# Designing a minibinder against a transketolase C-terminal domain

The binder covered a patch where a helix lies beside a strand, with a partly hydrophobic centre and a rim of charged loops. This surface belongs to a transketolase C-terminal domain-containing protein from Acidobacteriota.

Target sequence: MRYPRGNGVGVSVDREPELLEIGKGEILCDGGEIAIVAYGSMVPPSLAAAEHLAKEQIETTVVNARFVKPLDAPLLLALARTKRLIVTVEEAYLAGGFGSAVLELLEENGLQDKVRVVRMGIPDRLITHGDAKLLLAKYGLDADGIYNRVKESIDVLDERRTKPQRVIT

Starting minibinder, 79 residues: HESLEERLRRLKRRAEEGEVEEVAKELLEILEEMVRKGERISKEASSLVFQIFVIMARKGFEELDPIAEAWKILRERRQ

The binder met the target with its third and fourth helices. All structures here were computed, and every verdict on binding is a prediction drawn from a modelled interface, not a measurement. Each trial altered the current lead, initially the starting design, and was compared with it.

## The loop around target D30

The first trial changed S to K at position 47, in helix 3, and predicted binding was essentially unchanged. Serine had hydrogen-bonded to target D30. Lysine instead lay against D30 and G31 and formed a salt bridge with target E59, while binder F50 lost contact with D30. These changes may have cancelled out, and serine stayed.

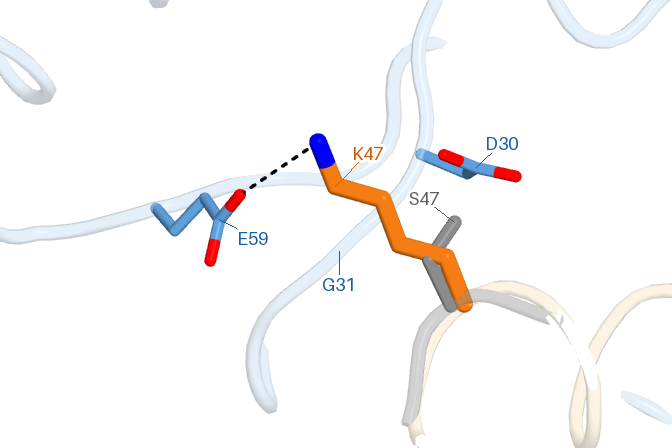
S to K at position 47 beside target D30, G31 and E59, with the old side chain gray, the new one orange and target residues blue. Throughout, dashed lines are the polar contacts of just the one model drawn; the description keeps to bonds found in a majority of the models.

Changing S to D at position 47 was expected to reduce affinity sharply. No reliable binding arrangement emerged. A carboxylate in place of the hydroxyl would plausibly repel target D30.

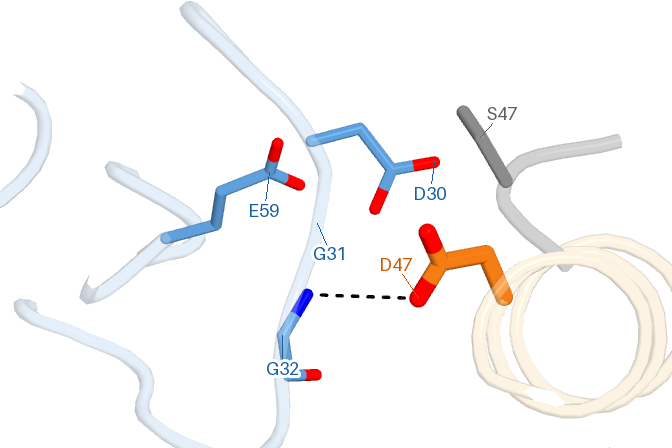
S to D at position 47, with target D30, G31, G32 and E59.

One turn along the helix, Q to R at position 51 was predicted to boost binding. Glutamine had only grazed target D30, whereas arginine formed a salt bridge with it and rested on target I27. A long side chain with a positive tip apparently suited this junction of greasy and acidic surface, although binder K43 lost its salt bridge with target E59. This variant became the current lead.

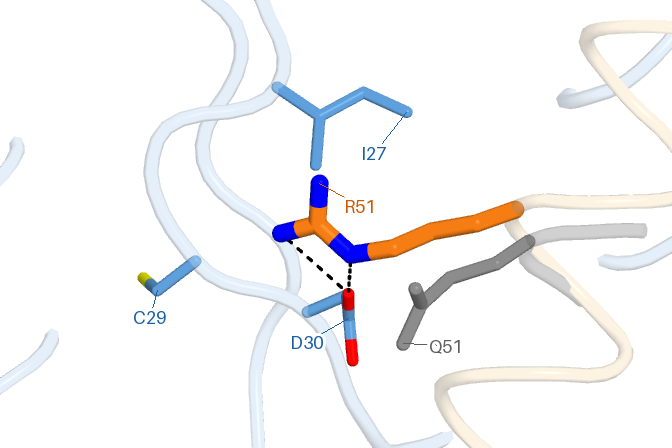
Q to R at position 51, with target I27, C29 and D30.

## The target helix and its flanks

The next trial combined F to M at position 53 with A to V at position 57, both in helix 3, and was expected to give a much weaker binder. Phenylalanine had covered target A78, R81 and T82, but methionine reached only T82. Valine pressed on target P74, which alanine had scarcely met, and binder R58 came near the like-charged target K24. Neither substitution could be blamed alone.

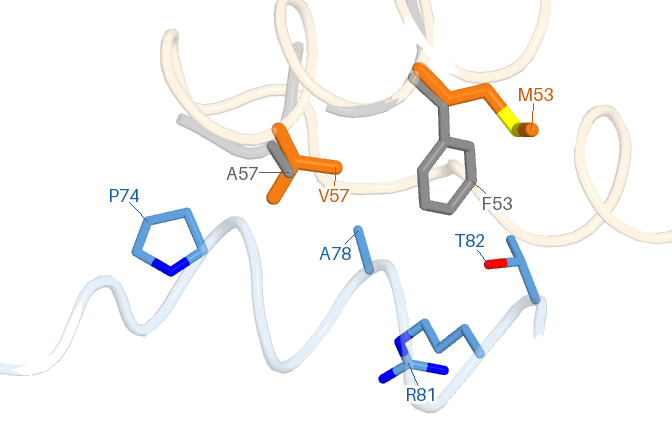
F to M at position 53 and A to V at position 57, with target P74, A78, R81 and T82.

For K to R at position 43 together with F to W at position 53, the predicted effect was negative. Arginine, in helix 3, restored the salt bridge with target E59, but tryptophan kept only target T82. Binder F50 lost target K83, and binder K72 lost target R81 and T82. These scattered losses may have outweighed the added charge pair.

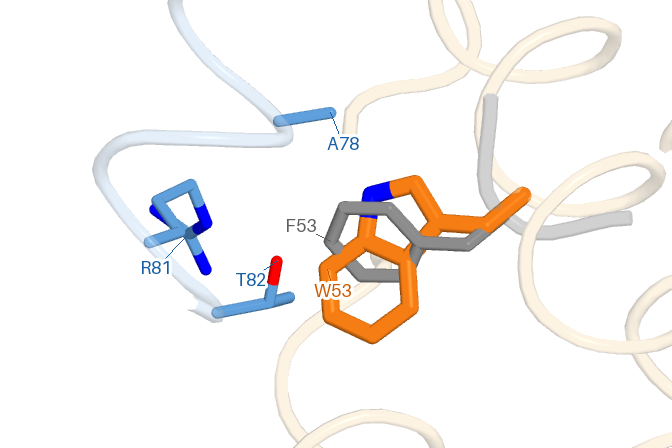
F to W at position 53, with target A78, R81 and T82.

In helix 4, L to I at position 64 with K to R at position 72 was predicted to diminish binding greatly. The binder shifted on the target, and isoleucine lost leucine's faint contact with target R81. Lysine had hydrogen-bonded to the R81 backbone and leaned on target T82, whereas arginine merely brushed R81. Keeping the charge had not preserved the geometry.

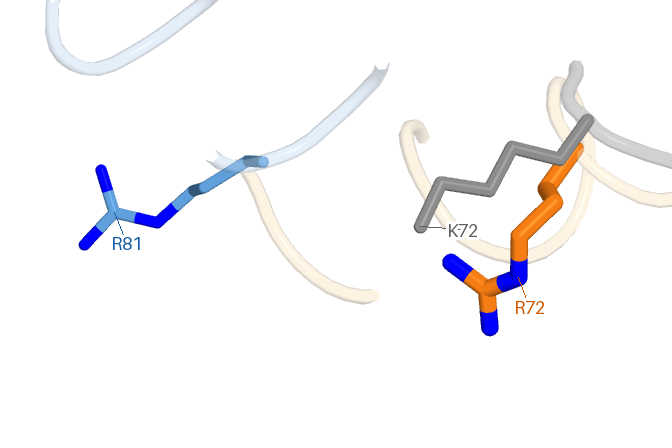
K to R at position 72 near target R81, with the old binder superimposed on the new pose.

Replacing R with F at position 58, in helix 3, was expected to yield a far weaker binder. The complex could not be modelled with confidence. Arginine had formed a salt bridge with target D72, hydrogen-bonded to the backbone of target G25 and lain against target P74. Phenylalanine can make neither polar interaction, which probably mattered.

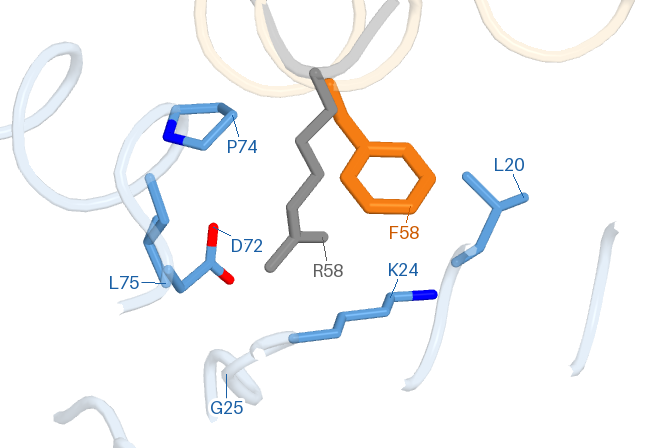
R to F at position 58, with target L20, K24, G25, D72, P74 and L75.

The predicted effect of A to P at position 57 was strongly negative. Alanine had sat at the edge of target P74, and the variant found no dependable placement. Proline lacks a backbone amide hydrogen and may have distorted helix 3.

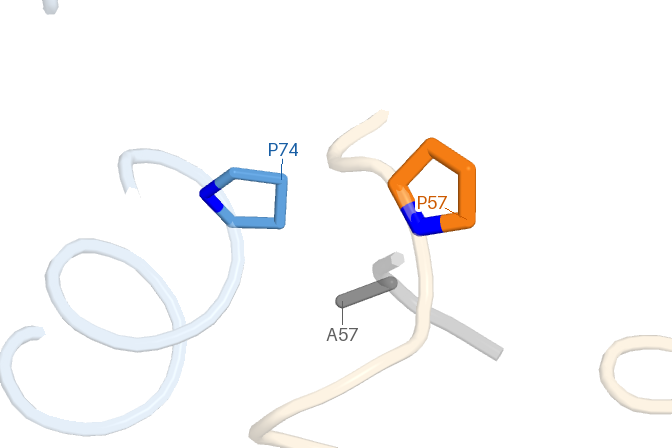
A to P at position 57 near target P74, with the variant superimposed on the earlier design's pose.

Tried alone, L to I at position 64 was expected to reduce affinity. Isoleucine packed against target R81, but binder F53 lost both R81 and target A78, so the branched side chain may have disturbed its neighbour. The penalty was smaller than with the earlier pair, suggesting that arginine at position 72 had added a cost.

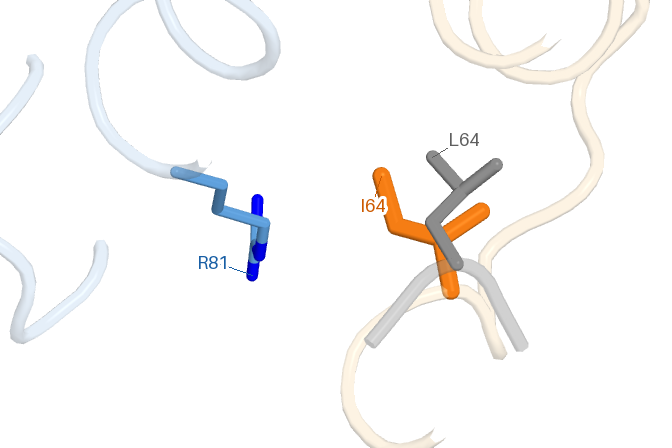
L to I at position 64, with target R81.

## The strand and the acidic loops

Combining S to D at position 47 with R to D at position 51 was predicted to diminish binding severely. Both aspartates sat near target D30, replacing a hydrogen bond and a salt bridge with like charges, and position 51 lost target I27. Repulsion probably outweighed a new hydrogen bond from binder K43 to the D30 backbone.

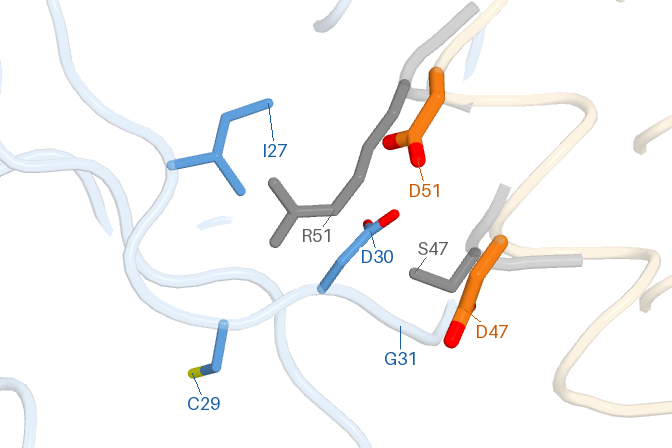
S to D at position 47 and R to D at position 51, with target I27, C29, D30 and G31.

With F to L at position 50, in helix 3, the design was expected to be a weaker binder. The ring had spanned target I27, D30, L79 and K83, while leucine reached only I27 and D30. Binder K72 also lost target R81 and T82. Leucine seemed too small to bridge strand and helix.

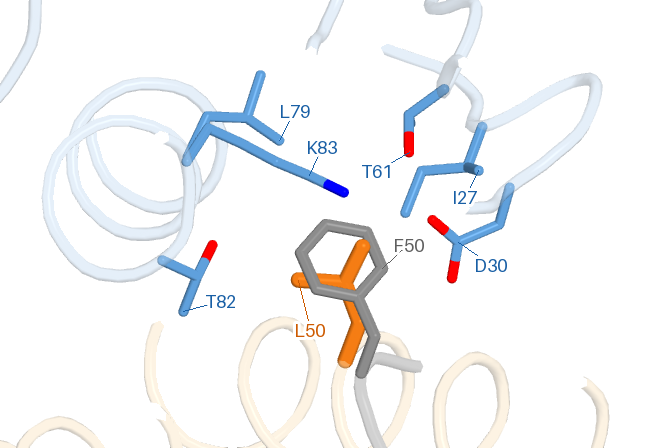
F to L at position 50, with target I27, D30, T61, L79, T82 and K83.

Changing R to E at position 75, in helix 4, was expected to enhance affinity greatly. Arginine had formed a salt bridge with target E33 and a hydrogen bond to the target T82 backbone, but lay near the positive target K83. Glutamate gave up these interactions, remained against target G32 and hydrogen-bonded to its backbone. That bond and relief from K83 may have helped, but the contacts did not fully explain the gain, since glutamate also approached the negative target E59. The variant became the current lead.

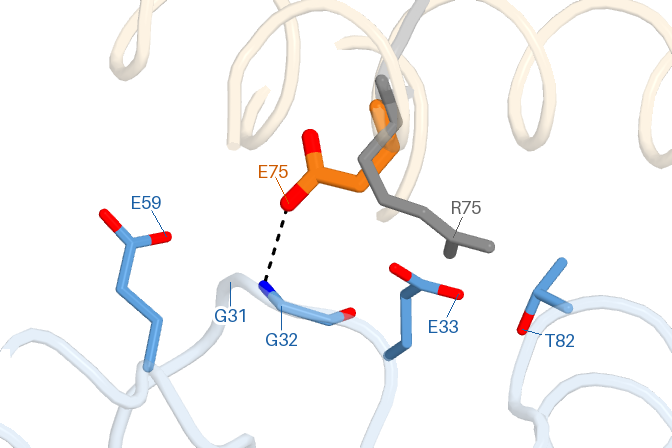
R to E at position 75, with target G31, G32, E33, E59 and T82.

For R to Y at position 51, the predicted effect was heavily negative. No credible complex formed. Tyrosine could not replace the salt bridge with target D30 and, like glutamine and aspartate before it, lacked the positive charge this site appeared to favor.

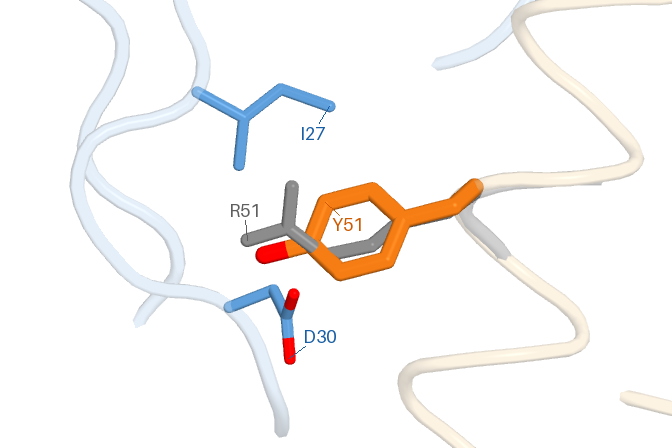
R to Y at position 51 near target I27 and D30, with the variant superimposed on the earlier design's pose.

## The ends of the target helix

The pair F to I at position 53 and R to Y at position 58 was expected to make a stronger binder. Tyrosine hydrogen-bonded to target D72 and packed against it, K24 and P74. It gave up arginine's salt bridge and its bond to the target G25 backbone, but also removed a positive charge from beside K24. Binder R51, which had slipped off target I27, regained it.

Isoleucine touched only target T82, as methionine and tryptophan had, so losing A78 and R81 could not by itself account for those earlier results. Neither substitution was tested alone, and both passed into the current lead.

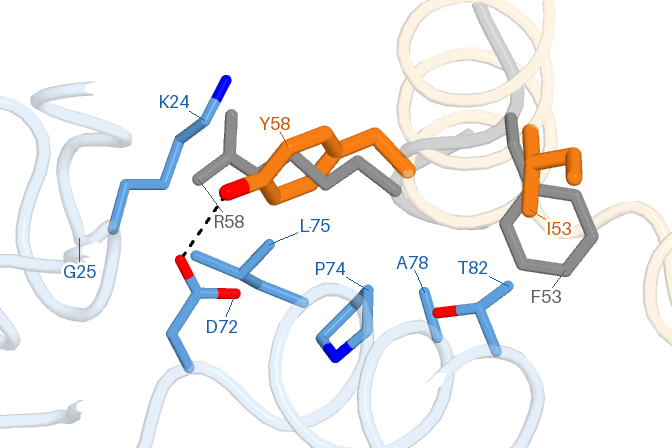
R to Y at position 58 and F to I at position 53, with target K24, G25, D72, P74, L75, A78 and T82.

In helix 4, A to L at position 68 was predicted to diminish binding markedly. Both residues lay against target R81. With leucine, binder K72 traded target T82 for a hydrogen bond to the R81 backbone, binder E69 lost its salt bridge with target K114, and binder E75 lost its bond to target G32. The extra bulk probably nudged the helix out of place.

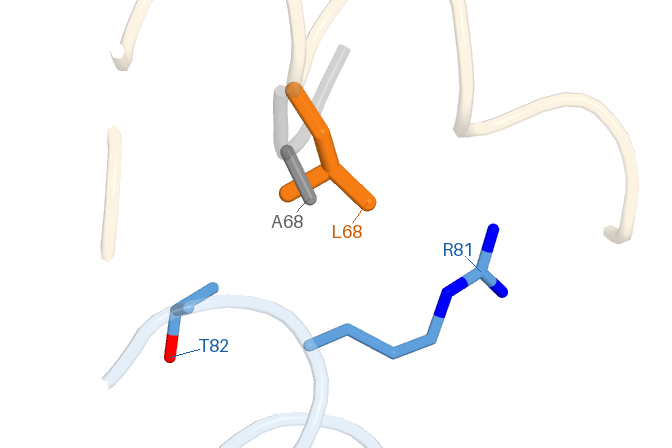
A to L at position 68, with target R81 and T82.

Making W to S at position 71 along with Q to N at position 79 was expected to reduce affinity drastically. The model gave no trustworthy arrangement. Tryptophan, in helix 4, had rested on target T82, while the terminal glutamine only skimmed target G32 and E33. Losing the large ring was the likelier cause, though the substitutions were not separated.

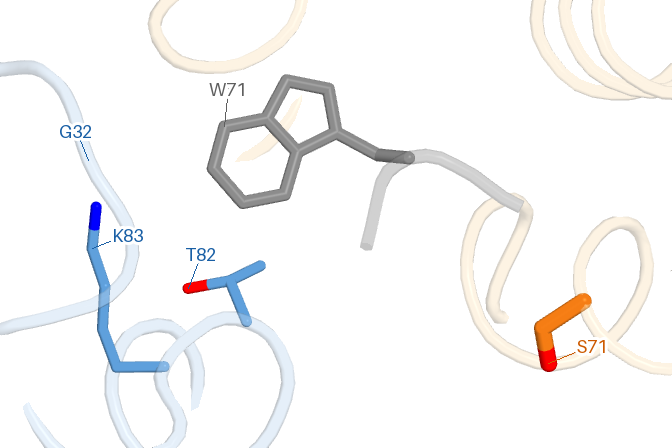
W to S at position 71 near target G32, T82 and K83, with the variant superimposed on the earlier design's pose.

The predicted effect of Y to F at position 58 was negative. Without the hydroxyl, the ring left target K24, D72 and P74 for I22 and G23, and binder R51 lost target I27. This agreed with the earlier phenylalanine trial in suggesting that the position needed a polar partner for D72.

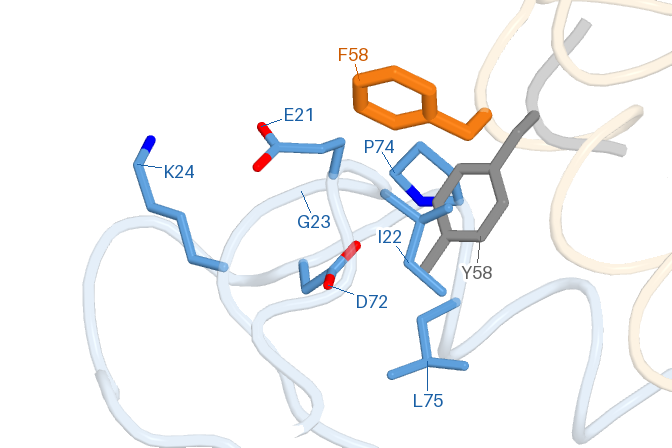
Y to F at position 58, with target E21, I22, G23, K24, D72, P74 and L75.

## The assembled interface

The best design carried Q to R at position 51, F to I at position 53, R to Y at position 58 and R to E at position 75. Its interface was modelled confidently, and it was expected to be a far stronger binder than the starting design.

Final sequence: HESLEERLRRLKRRAEEGEVEEVAKELLEILEEMVRKGERISKEASSLVFRIIVIMAYKGFEELDPIAEAWKILEERRQ

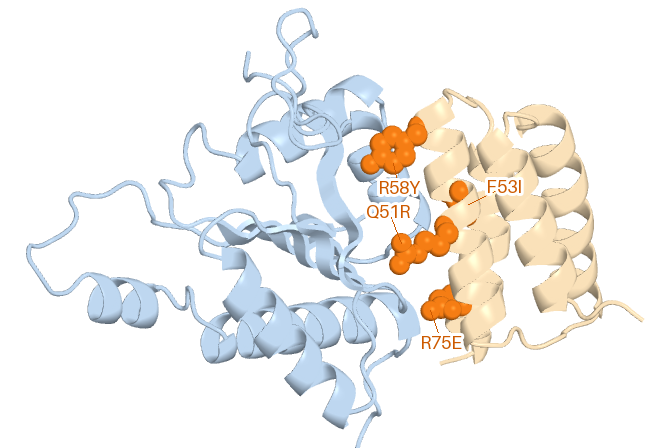
The final complex, with the target pale blue, the binder pale orange and side chains that differ from the start as orange spheres.

The predictions favored a hydrophobic centre, with the ring of binder F50 spanning target I27 and L79, binder V54 on target I27 and L75, and binder I53 and W71 on target T82. Around it they favored serine or lysine at position 47 and arginine at 51 facing target D30, tyrosine at 58 bonding to target D72, and glutamate at 75 against target G32. Binder K43, D65 and E69 completed the rim through salt bridges with target E59, R81 and K114, respectively.

The predictions argued against acidic side chains beside target D30, a smaller residue at position 50, proline at 57, phenylalanine at 58, isoleucine at 64 and added bulk at 68. More tentatively, since they were changed only in pairs, binder W71 and K72 seemed best left in place.